# Mapping a nanobody's predicted grip on a GNAT acetyltransferase

The target is a YitH/HolE acetyltransferase (GNAT) domain-containing protein from Strongyloidea, and the sequence used may be only one domain of it. Enzymes of the GNAT family transfer acetyl groups from acetyl-CoA. The binder is a nanobody of 118 residues. Both chains are numbered sequentially, so binder positions do not follow an antibody numbering scheme.

Target sequence: MAPRYAARYGFDEMPNYKHDFASIPTEHIVVPEPAPEYSVKDLKDVNKAEVVSYDVGISHRNRAKYLLEFISTGEIYTKVVLDSSGKVKGLCCIRVVLSSDLCIGPFYADDENAARTLLAAAISSIPDIKKHKILGSLYPAINKEARSLFESIGGGRAKIEPFTQAAFTKKVFPTVGEKVYGVVECATSIV

Starting nanobody: QVQLQESGGGLVQAGGSLRLSCAGSGRTLSIAEMAWFRQAPGKEREFVSSILGIIEFKVYRDSVKGRFTIARDNAANAVYLQMNSLKPEDTAVYYCAAEGAGSFRTYWGQGTQVTVSS

This is the structural model for those sequences.
């Protein structure tokens, strides 16, 4: 049940806020324009400790082993965005799921320009993307930049549906939801 | 470690119905991606239907849309496939699969035979 899974991954104190689920038909994807102040690298080309440190700043949880295994295992496309000083400013993973659709998560970024640059690189790295049909992301509704970004890449065809998680009975554990463009396990977590 | 067990297969005449069940142990299935696949003799295993996570996003193979319905029962820790208007081409071994929910592996059941006679 949801509480046991949530406790294992640090979600047992769910925030009392809503999420949206974006479904983007891959045949209509408009690749966003990257921002010149950011650079993108593959996970293998970045310091993993810096990626973990970035995640802790978003999730407020020390989950290094879980995070690193999750973003590197399976049929997955992982990008990290850096500013001009080489500091990590975001992370984006896109995974192929059992339906053969694509699910975004985690997708974190400090600002919309970092998010746009990340998403452009991640999408561009997926061979034959149209064979997958749907690209999906579950993200906190408070992140209005995420909604705008997903609407823009959908070419007018994105479907964005509200979702309210089943209520947790415990205190809200604070996260930086406005920097979350996709939760870790697509449709199964809140960060 | 997830253990998956399918049941509900059998022999049915064309136009009939069957309900497949996939019971889980070891982990809660309500937050996993759960899927049904099928494999006819001499053919590749093919996707039938899936239900994704707590939002219950459902996907169907085109040839089964409107005839098959995937559903989840969290109290029973089970996923079901209601198969209506069955056709001989639906004859296959049906497999339940699970992925996600804190696991990076795909777990498969042993399969249940569905045979649709003309």
């Amino acid at each position: 049940m949801a509480p046991r899974y949530a406790a294992r991954y640090g979600f047992d104190e769910m925030p009392n806020y809503k999420h949206d689920f974006a479904s983007i038909p891959t045949e209509h994807i408009v690749v966003p324009e990257p921002a010149p102040e950011y650079s993108v690298k593959d996970l293998k080309d970045v310091n993993k400790a810096e990626v973990v440190s970035y995640d802790v700043g978003i999730s407020h949880r020390n989950r290094a082993k879980y995070l690193l295994e999750f973003i590197s295992t399976g049929e997955i496309y992982t990008k990290v965005v850096l500013d001009s000083s080489g500091k990590v400013k975001g992370l984006c993973c896109i995974r192929v799921v059992l339906s053969s659709d694509l699910c975004i998560g985690p997708f974190y970024a400090d600002d919309e320009n970092a998010a746009r640059t990340l998403l452009a690189a991640a999408i561009s790295s997926i061979p034959d993307i149209k064979k997958h049909k749907i690209l999906g992301s579950l993200y906190p509704a408070i992140n209005k930049e995420a909604r705008s970004l997903f609407e823009s890449i959908g070419g007018g065809r994105a479907k964005i549906e509200p979702f309210t998680q089943a209520a947790f009975t415990k205190k809200v554990f604070p996260t930086v939801g406005e920097k979350v463009y996709g939760v870790v396990e697509c449709a199964t977590s809140i960060v | 470690q997830v253990q998956l067990q399918e049941s509900g297969g059998g022999l049915v005449q064309a136009g009939g119905s069957l309900r497949l069940s996939c019971a889980g142990s070891g982990r809660t299935l309500s937050i996993a991606e759960m899927a049904w696949f099928r494999q006819a003799p001499g053919k590749e295993r093919e996707f039938v239907s899936s239900i994704l996570g707590i939002i219950e996003f459902k996907v169907y193979r085109d040839s089964v849309k409107g005839r098959f319905t995937i559903a989840r029962d969290n109290a029973a820790n089970a996923v079901y496939l209601q198969m209506n208007s069955l056709k001989p081409e639906d004859t296959a071994v049906y497999y339940c699969a699970a992925e996600g929910a804190g696991s990076f592996r795909t777990y498969w059941g042993q399969g249940t035979q569905v045979t649709v006679s003309s």

Everything said here about structure and binding comes from computer prediction; nothing was measured at the bench.

## The site and the starting interface

In the starting model, all three CDRs met the target. In CDR1, the E33 side chain hydrogen-bonded to the backbone of target L98 and S99, while A35 sat against L98. Framework residue F47 and CDR2 residue V59 also lay near this strand edge. Further along CDR2, I54, I55 and F57 covered a greasy patch that included target F21 and F163. CDR3 reached a helix through F104, which touched target Y66, E69 and F70, along with T73 just beyond.

Each variant below was built on the working design, meaning the best one found up to that point.

## CDR2 residue 55 and the CDR3 tip

The first mutation was I55F, in CDR2. I55 nestled among target F21, F163 and A187. The variant was a poorer predicted binder, so I55 stayed. F55 made plenty of contacts, with L138, F163, Q165 and A187, but the modelled pose shifted and A101 lost its backbone hydrogen bond to target E185. The larger aromatic ring probably suited this pocket less well than isoleucine.

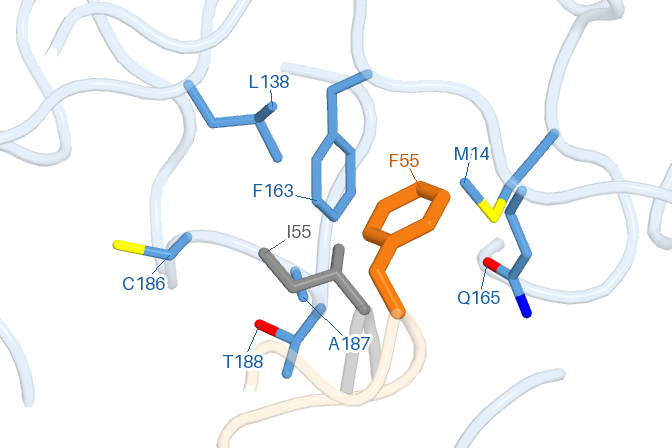
Close-up of I55F, with the old side chain in gray, the new one in orange and target residues, including L138, F163 and A187, in blue. In every panel, a dashed line is a polar contact in that particular model; the text goes by what most predictions agree on, which may be fewer bonds.

Next came G102P, in CDR3. G102 had no side chain to offer, only a backbone hydrogen bond to target E185. This variant was superior by the score, and P102 was carried forward. The loop moved: P102 now lay against Y66 and E69 and made a backbone hydrogen bond to T73, while A101 met F70 and F104 met R95. Some older contacts near A187 and E185 disappeared. A likely reason is that proline added nonpolar surface beside the helix.

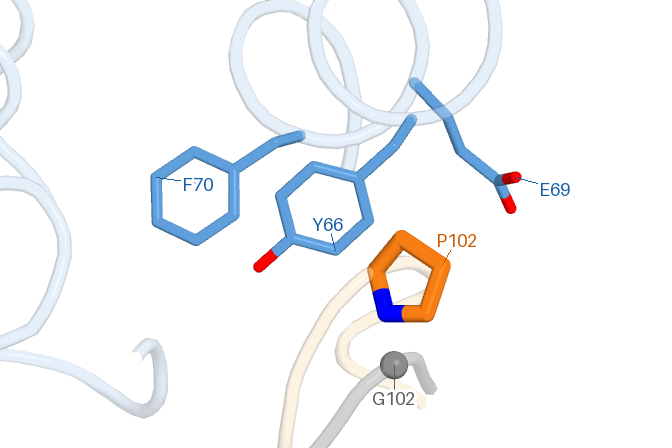
Close-up of G102P, with target residues Y66, E69 and F70.

F104L followed, two positions along the same loop. In the working design, F104 touched target F70 and R95. The mutation was predicted to diminish binding severely, and F104 was kept. L104 still reached R95 and gained T73, but contact with F70 was gone. Leucine is greasy too, so the loss probably reflects the missing aromatic ring.

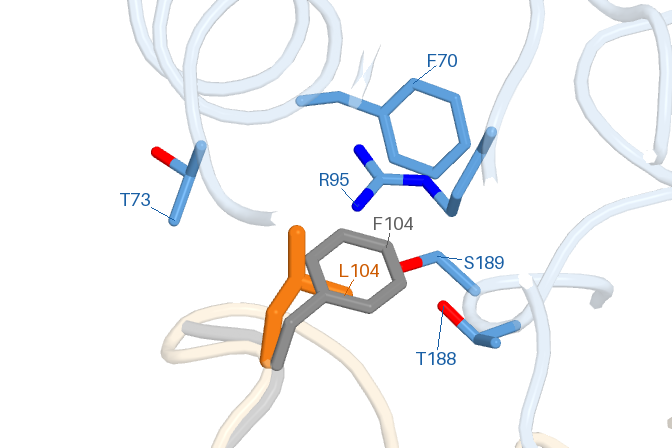
Close-up of F104L, with target residues F70, T73 and R95 among those drawn.

## The CDR1 floor, the CDR2 tip and residue 103

A35L changed a small CDR1 residue resting against target L98. The variant was predicted to bind far more weakly, and A35 remained. The modelling could not settle on a trustworthy arrangement, so there are no new contacts to interpret. Leucine's extra bulk may have been hard to accommodate, but that is only a guess.

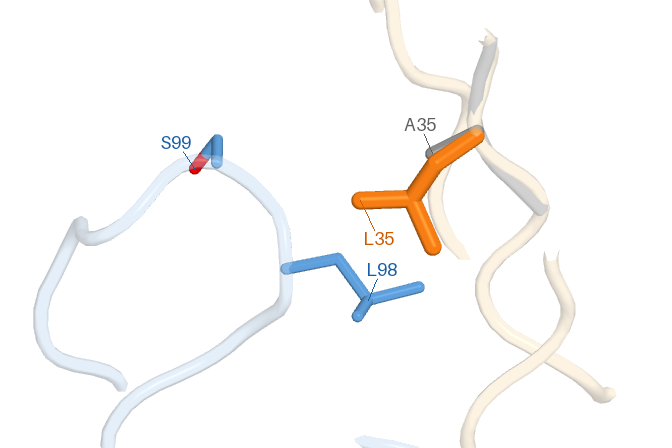
Close-up of A35L, with target residues L98 and S99.

I54N altered the tip of CDR2, where I54 only grazed target Q165 and E185. By the score it was much inferior, and the working design kept I54. N54 made just a glancing approach to F163, the pose shifted, and P102 lost its contact with E69. Swapping a greasy side chain for a polar amide probably suited this largely nonpolar neighbourhood poorly.

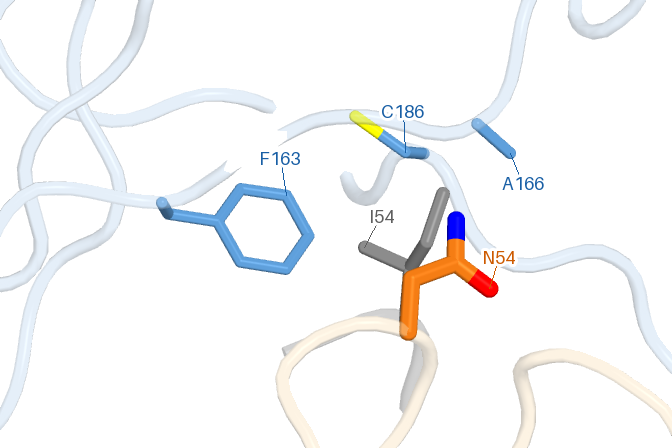
Close-up of I54N, with target residues F163, A166 and C186.

S103T returned to CDR3. S103 skimmed target E69, T73 and G74 without a firm contact. The mutation was predicted to boost binding, and T103 joined P102 in the working design. T103 now formed a backbone hydrogen bond to T73, close to the one already made by P102. That extra bond may account for the gain, though the contacts alone do not show why threonine favored it.

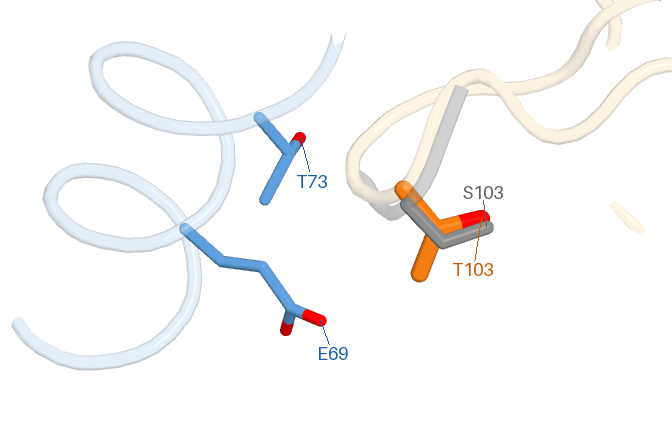
Close-up of S103T, with target residues E69 and T73.

## Residue 53 and the length of CDR3

G53V put a branched side chain in CDR2 where G53 had merely brushed target C186. The variant scored about level with the working design, which was left unchanged. V53 found no lasting partner on the target. The pose shifted so that I54 met T188, while E33 lost its hydrogen bond to S99 and I55 lost F21. Gains and losses may roughly have cancelled.

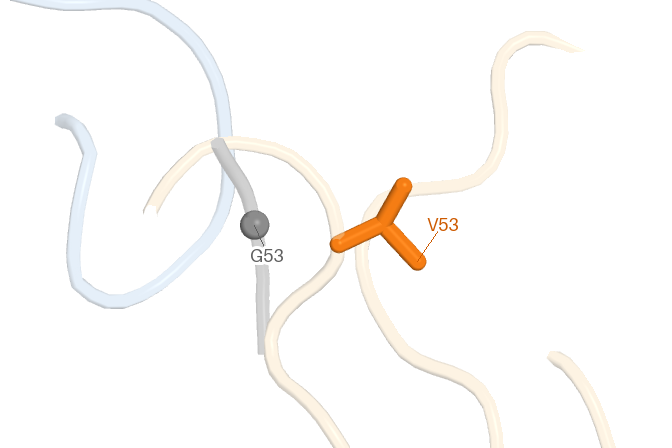
Close-up of G53V, where no target residue lies close enough to be drawn.

A101L enlarged a small CDR3 residue lying against target Y66 and F70. It was a far poorer predicted binder, and A101 stayed. L101 kept F70 and reached T188 but lost Y66, and E33 no longer bonded to S99. The bigger side chain was probably too large for the space beside the helix.

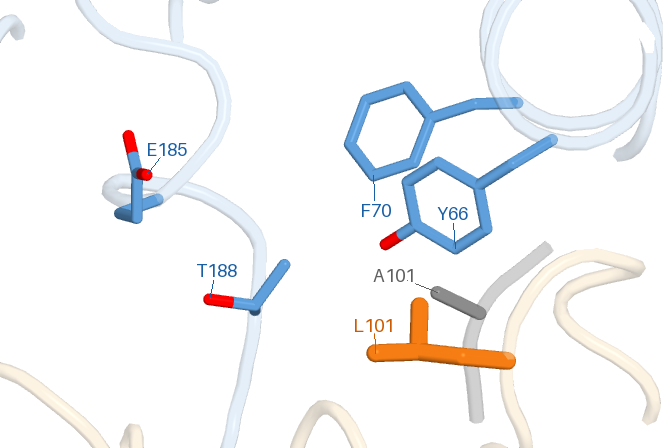
Close-up of A101L, with target residues Y66, F70, E185 and T188.

T106N lay near the end of CDR3, where T106 made only a marginal approach to target L98. The variant was predicted to bind much more weakly, so T106 was retained. N106 approached L98 just as marginally, and no other contact changed. The contacts do not explain this result.

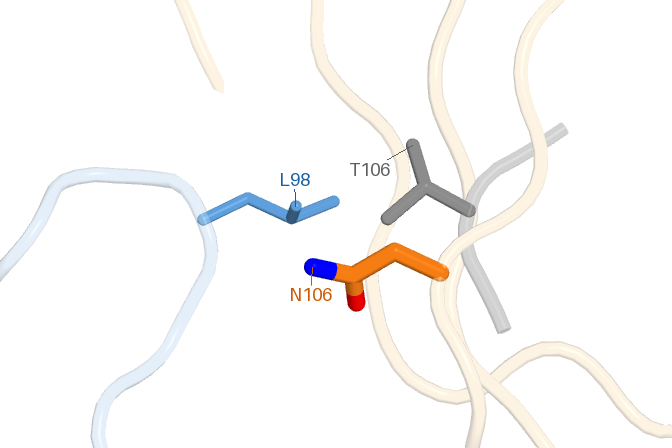
Close-up of T106N, with target residue L98.

F104G removed the whole side chain that touched target F70 and R95. It too was strongly inferior by the score, and F104 stayed in place. G104 had no steady contact with the target, and T103 lost its backbone hydrogen bond to T73. Losing a large aromatic surface is the likely cause.

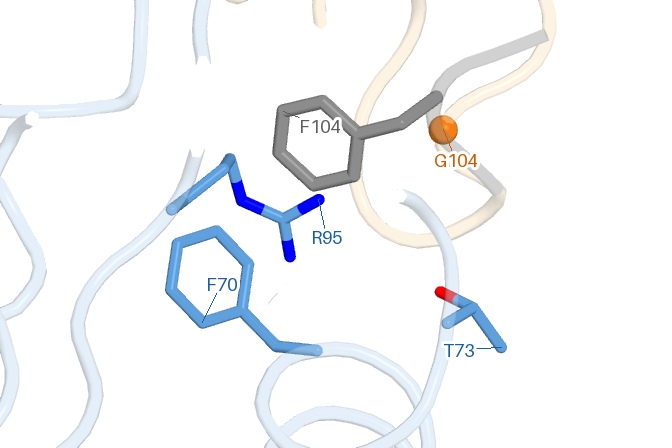
Close-up of F104G, with target residues F70, T73 and R95.

## CDR1 residue 33 and the patch around F21

E33I replaced the CDR1 acid that lay along target V97 and L98 and hydrogen-bonded to the backbone of L98 and S99. The mutation was predicted to diminish binding by a wide margin, and E33 was kept. I33 still lay along V97 and L98, and the shifted pose even added contacts from I31 to F11 and from I54 to F168 and E185. Isoleucine's side chain cannot hydrogen-bond, and that loss probably outweighed the added contacts.

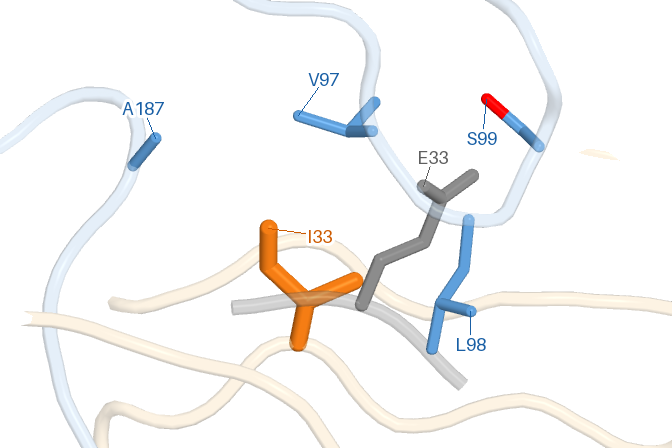
Close-up of E33I, with target residues V97, L98, S99 and A187.

F57L affected a CDR2 residue set against target F21. The variant was a poorer predicted binder, though not drastically so, and the working design kept F57. L57 still touched F21. Since the contact survived, the difference may come from exchanging an aromatic ring for a smaller side chain.

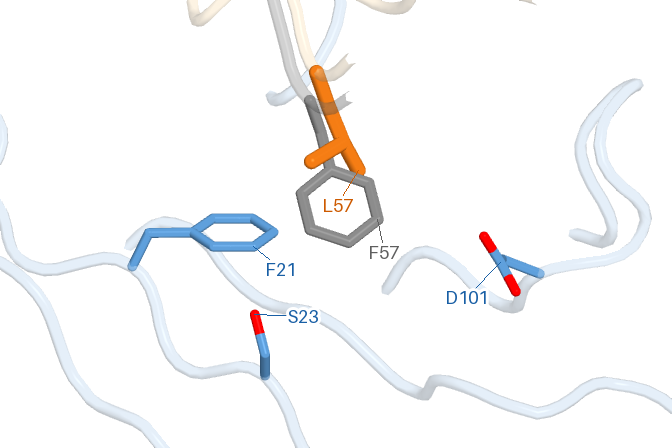
Close-up of F57L, with target residues F21, S23 and D101.

I55T placed a polar hydroxyl where I55 touched target F21, L138 and F163. It was predicted to bind far more weakly, and I55 remained. T55 held on only to F163. The pose also shifted, costing E33 its bond to S99 and P102 its contacts with Y66 and F70. A smaller, more polar side chain probably filled this greasy pocket badly.

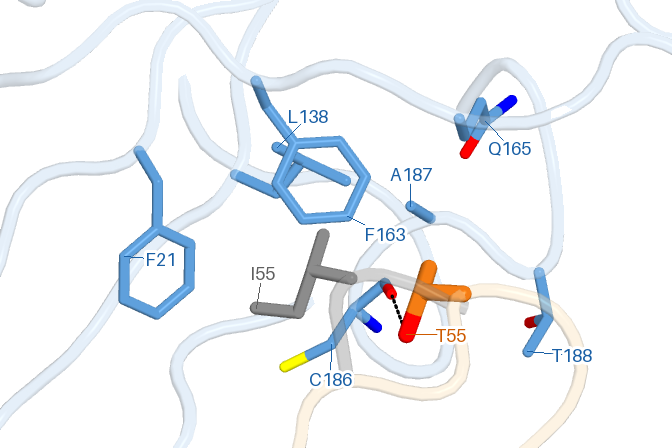
Close-up of I55T, with target residues F21, L138 and F163 among those drawn.

F57V trimmed the same F21-facing position to a short branched side chain. The result was inferior by the score, again by a moderate amount, and F57 stayed. V57 scarcely reached F21. Although F104 gained T73, I55 lost F21, P102 lost Y66 and E33 lost its bond to S99. Valine was probably too small to cover F21.

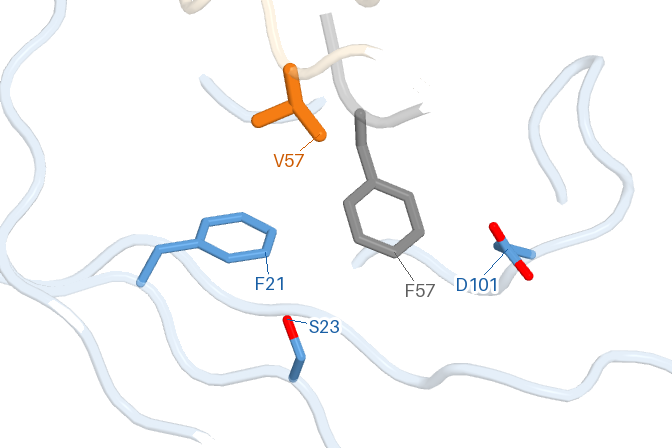
Close-up of F57V, with target residues F21, S23 and D101.

## Residues 50, 54 and 102

S50H introduced a ring at the base of CDR2, where S50 came only marginally near target S99. The variant was a much poorer predicted binder, and S50 was kept. H50 did settle against S99, but the pose shifted: V59 lost S99, E33 lost its hydrogen bond there, and A101 lost F70. The bulkier side chain probably displaced its neighbours.

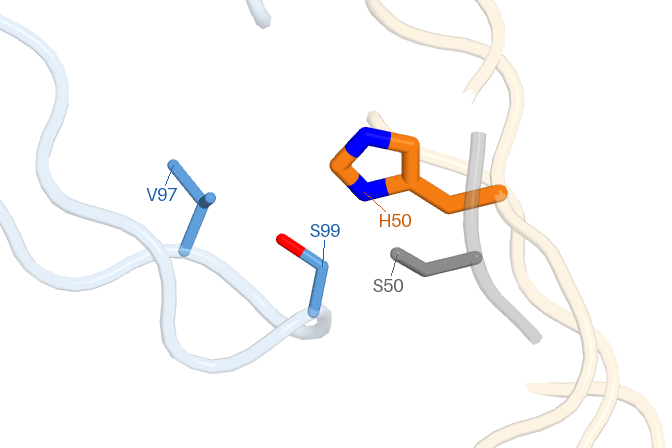
Close-up of S50H, with target residues V97 and S99.

I54Y gave the CDR2 tip a large aromatic side chain in place of I54, which touched target F163. It was predicted to bind more weakly, and I54 stayed. Y54 turned to F168 instead. R27 and I31 picked up V191 and I190, but A101 lost F70, and P102 lost Y66 and E69. The larger, partly polar ring probably fitted less well beside F163.

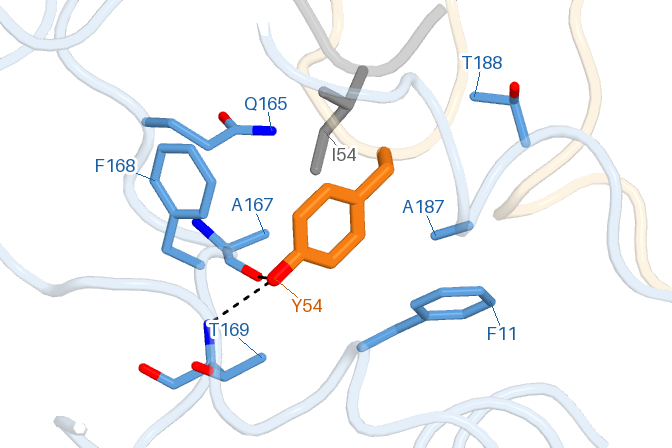
Close-up of I54Y, with target residues including Q165, F168 and A187.

P102A trimmed the CDR3 proline, which touched target Y66, E69 and F70 and made a backbone hydrogen bond to T73. By the score it was far inferior, so P102 was kept. No dependable pose emerged, leaving no new contacts to read. Alanine offers less nonpolar surface than proline, which may be part of the reason.

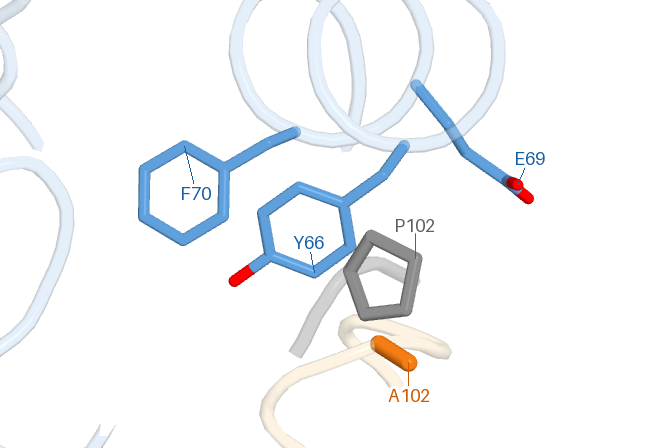
Close-up of P102A, with target residues Y66, E69 and F70.

## The final interface

The best design was the starting nanobody with G102P/S103T, and it was predicted to bind far more tightly than the start.

Final nanobody: QVQLQESGGGLVQAGGSLRLSCAGSGRTLSIAEMAWFRQAPGKEREFVSSILGIIEFKVYRDSVKGRFTIARDNAANAVYLQMNSLKPEDTAVYYCAAEGAPTFRTYWGQGTQVTVSS

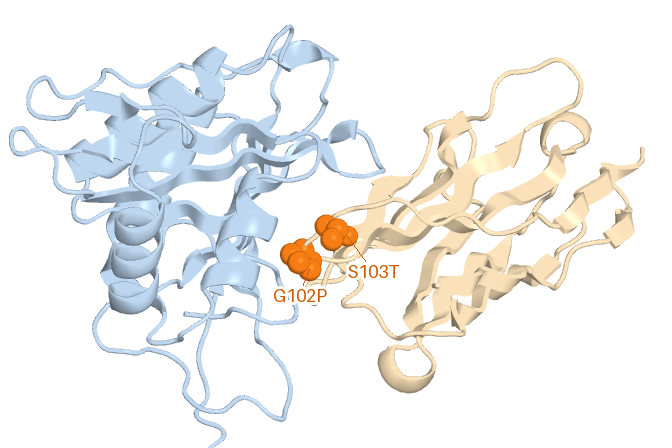
The whole final complex, with the target in pale blue, the binder in pale orange and the side chains that differ from the start as orange spheres.

Its modelled interface was confident. P102 and T103 both made backbone hydrogen bonds to T73, and framework residue D62 formed a salt bridge with target K133.

## What this target wants from a binder

The predictions favor a nonpolar CDR3 tip against the helix carrying Y66, E69 and F70. Proline at 102 outscored both glycine and alanine. Position 104 favored phenylalanine, with leucine and glycine both much worse, while 101 favored a small alanine over leucine. Threonine at 103 scored better than serine, perhaps through the bond to T73.

In CDR2, the surface around F21, L138 and F163 favored isoleucine at 55; a larger ring and a polar threonine both cost predicted binding. Position 54 also favored isoleucine over asparagine or tyrosine. At 57, phenylalanine scored better against F21 than leucine or valine.

Near V97, L98 and S99, the predictions favored a hydrogen-bonding glutamate at 33, although losing only its S99 bond did not always lower the score. Small residues were favored at 35 and 50. Threonine at 106 also beat asparagine, for reasons the contacts leave open.

What to avoid, then, is extra bulk at 35, 50 and 101, polar swaps at 54 and 55, and trimming at 57, 102 and 104. New contacts alone were a poor guide: several variants gained some and still scored worse.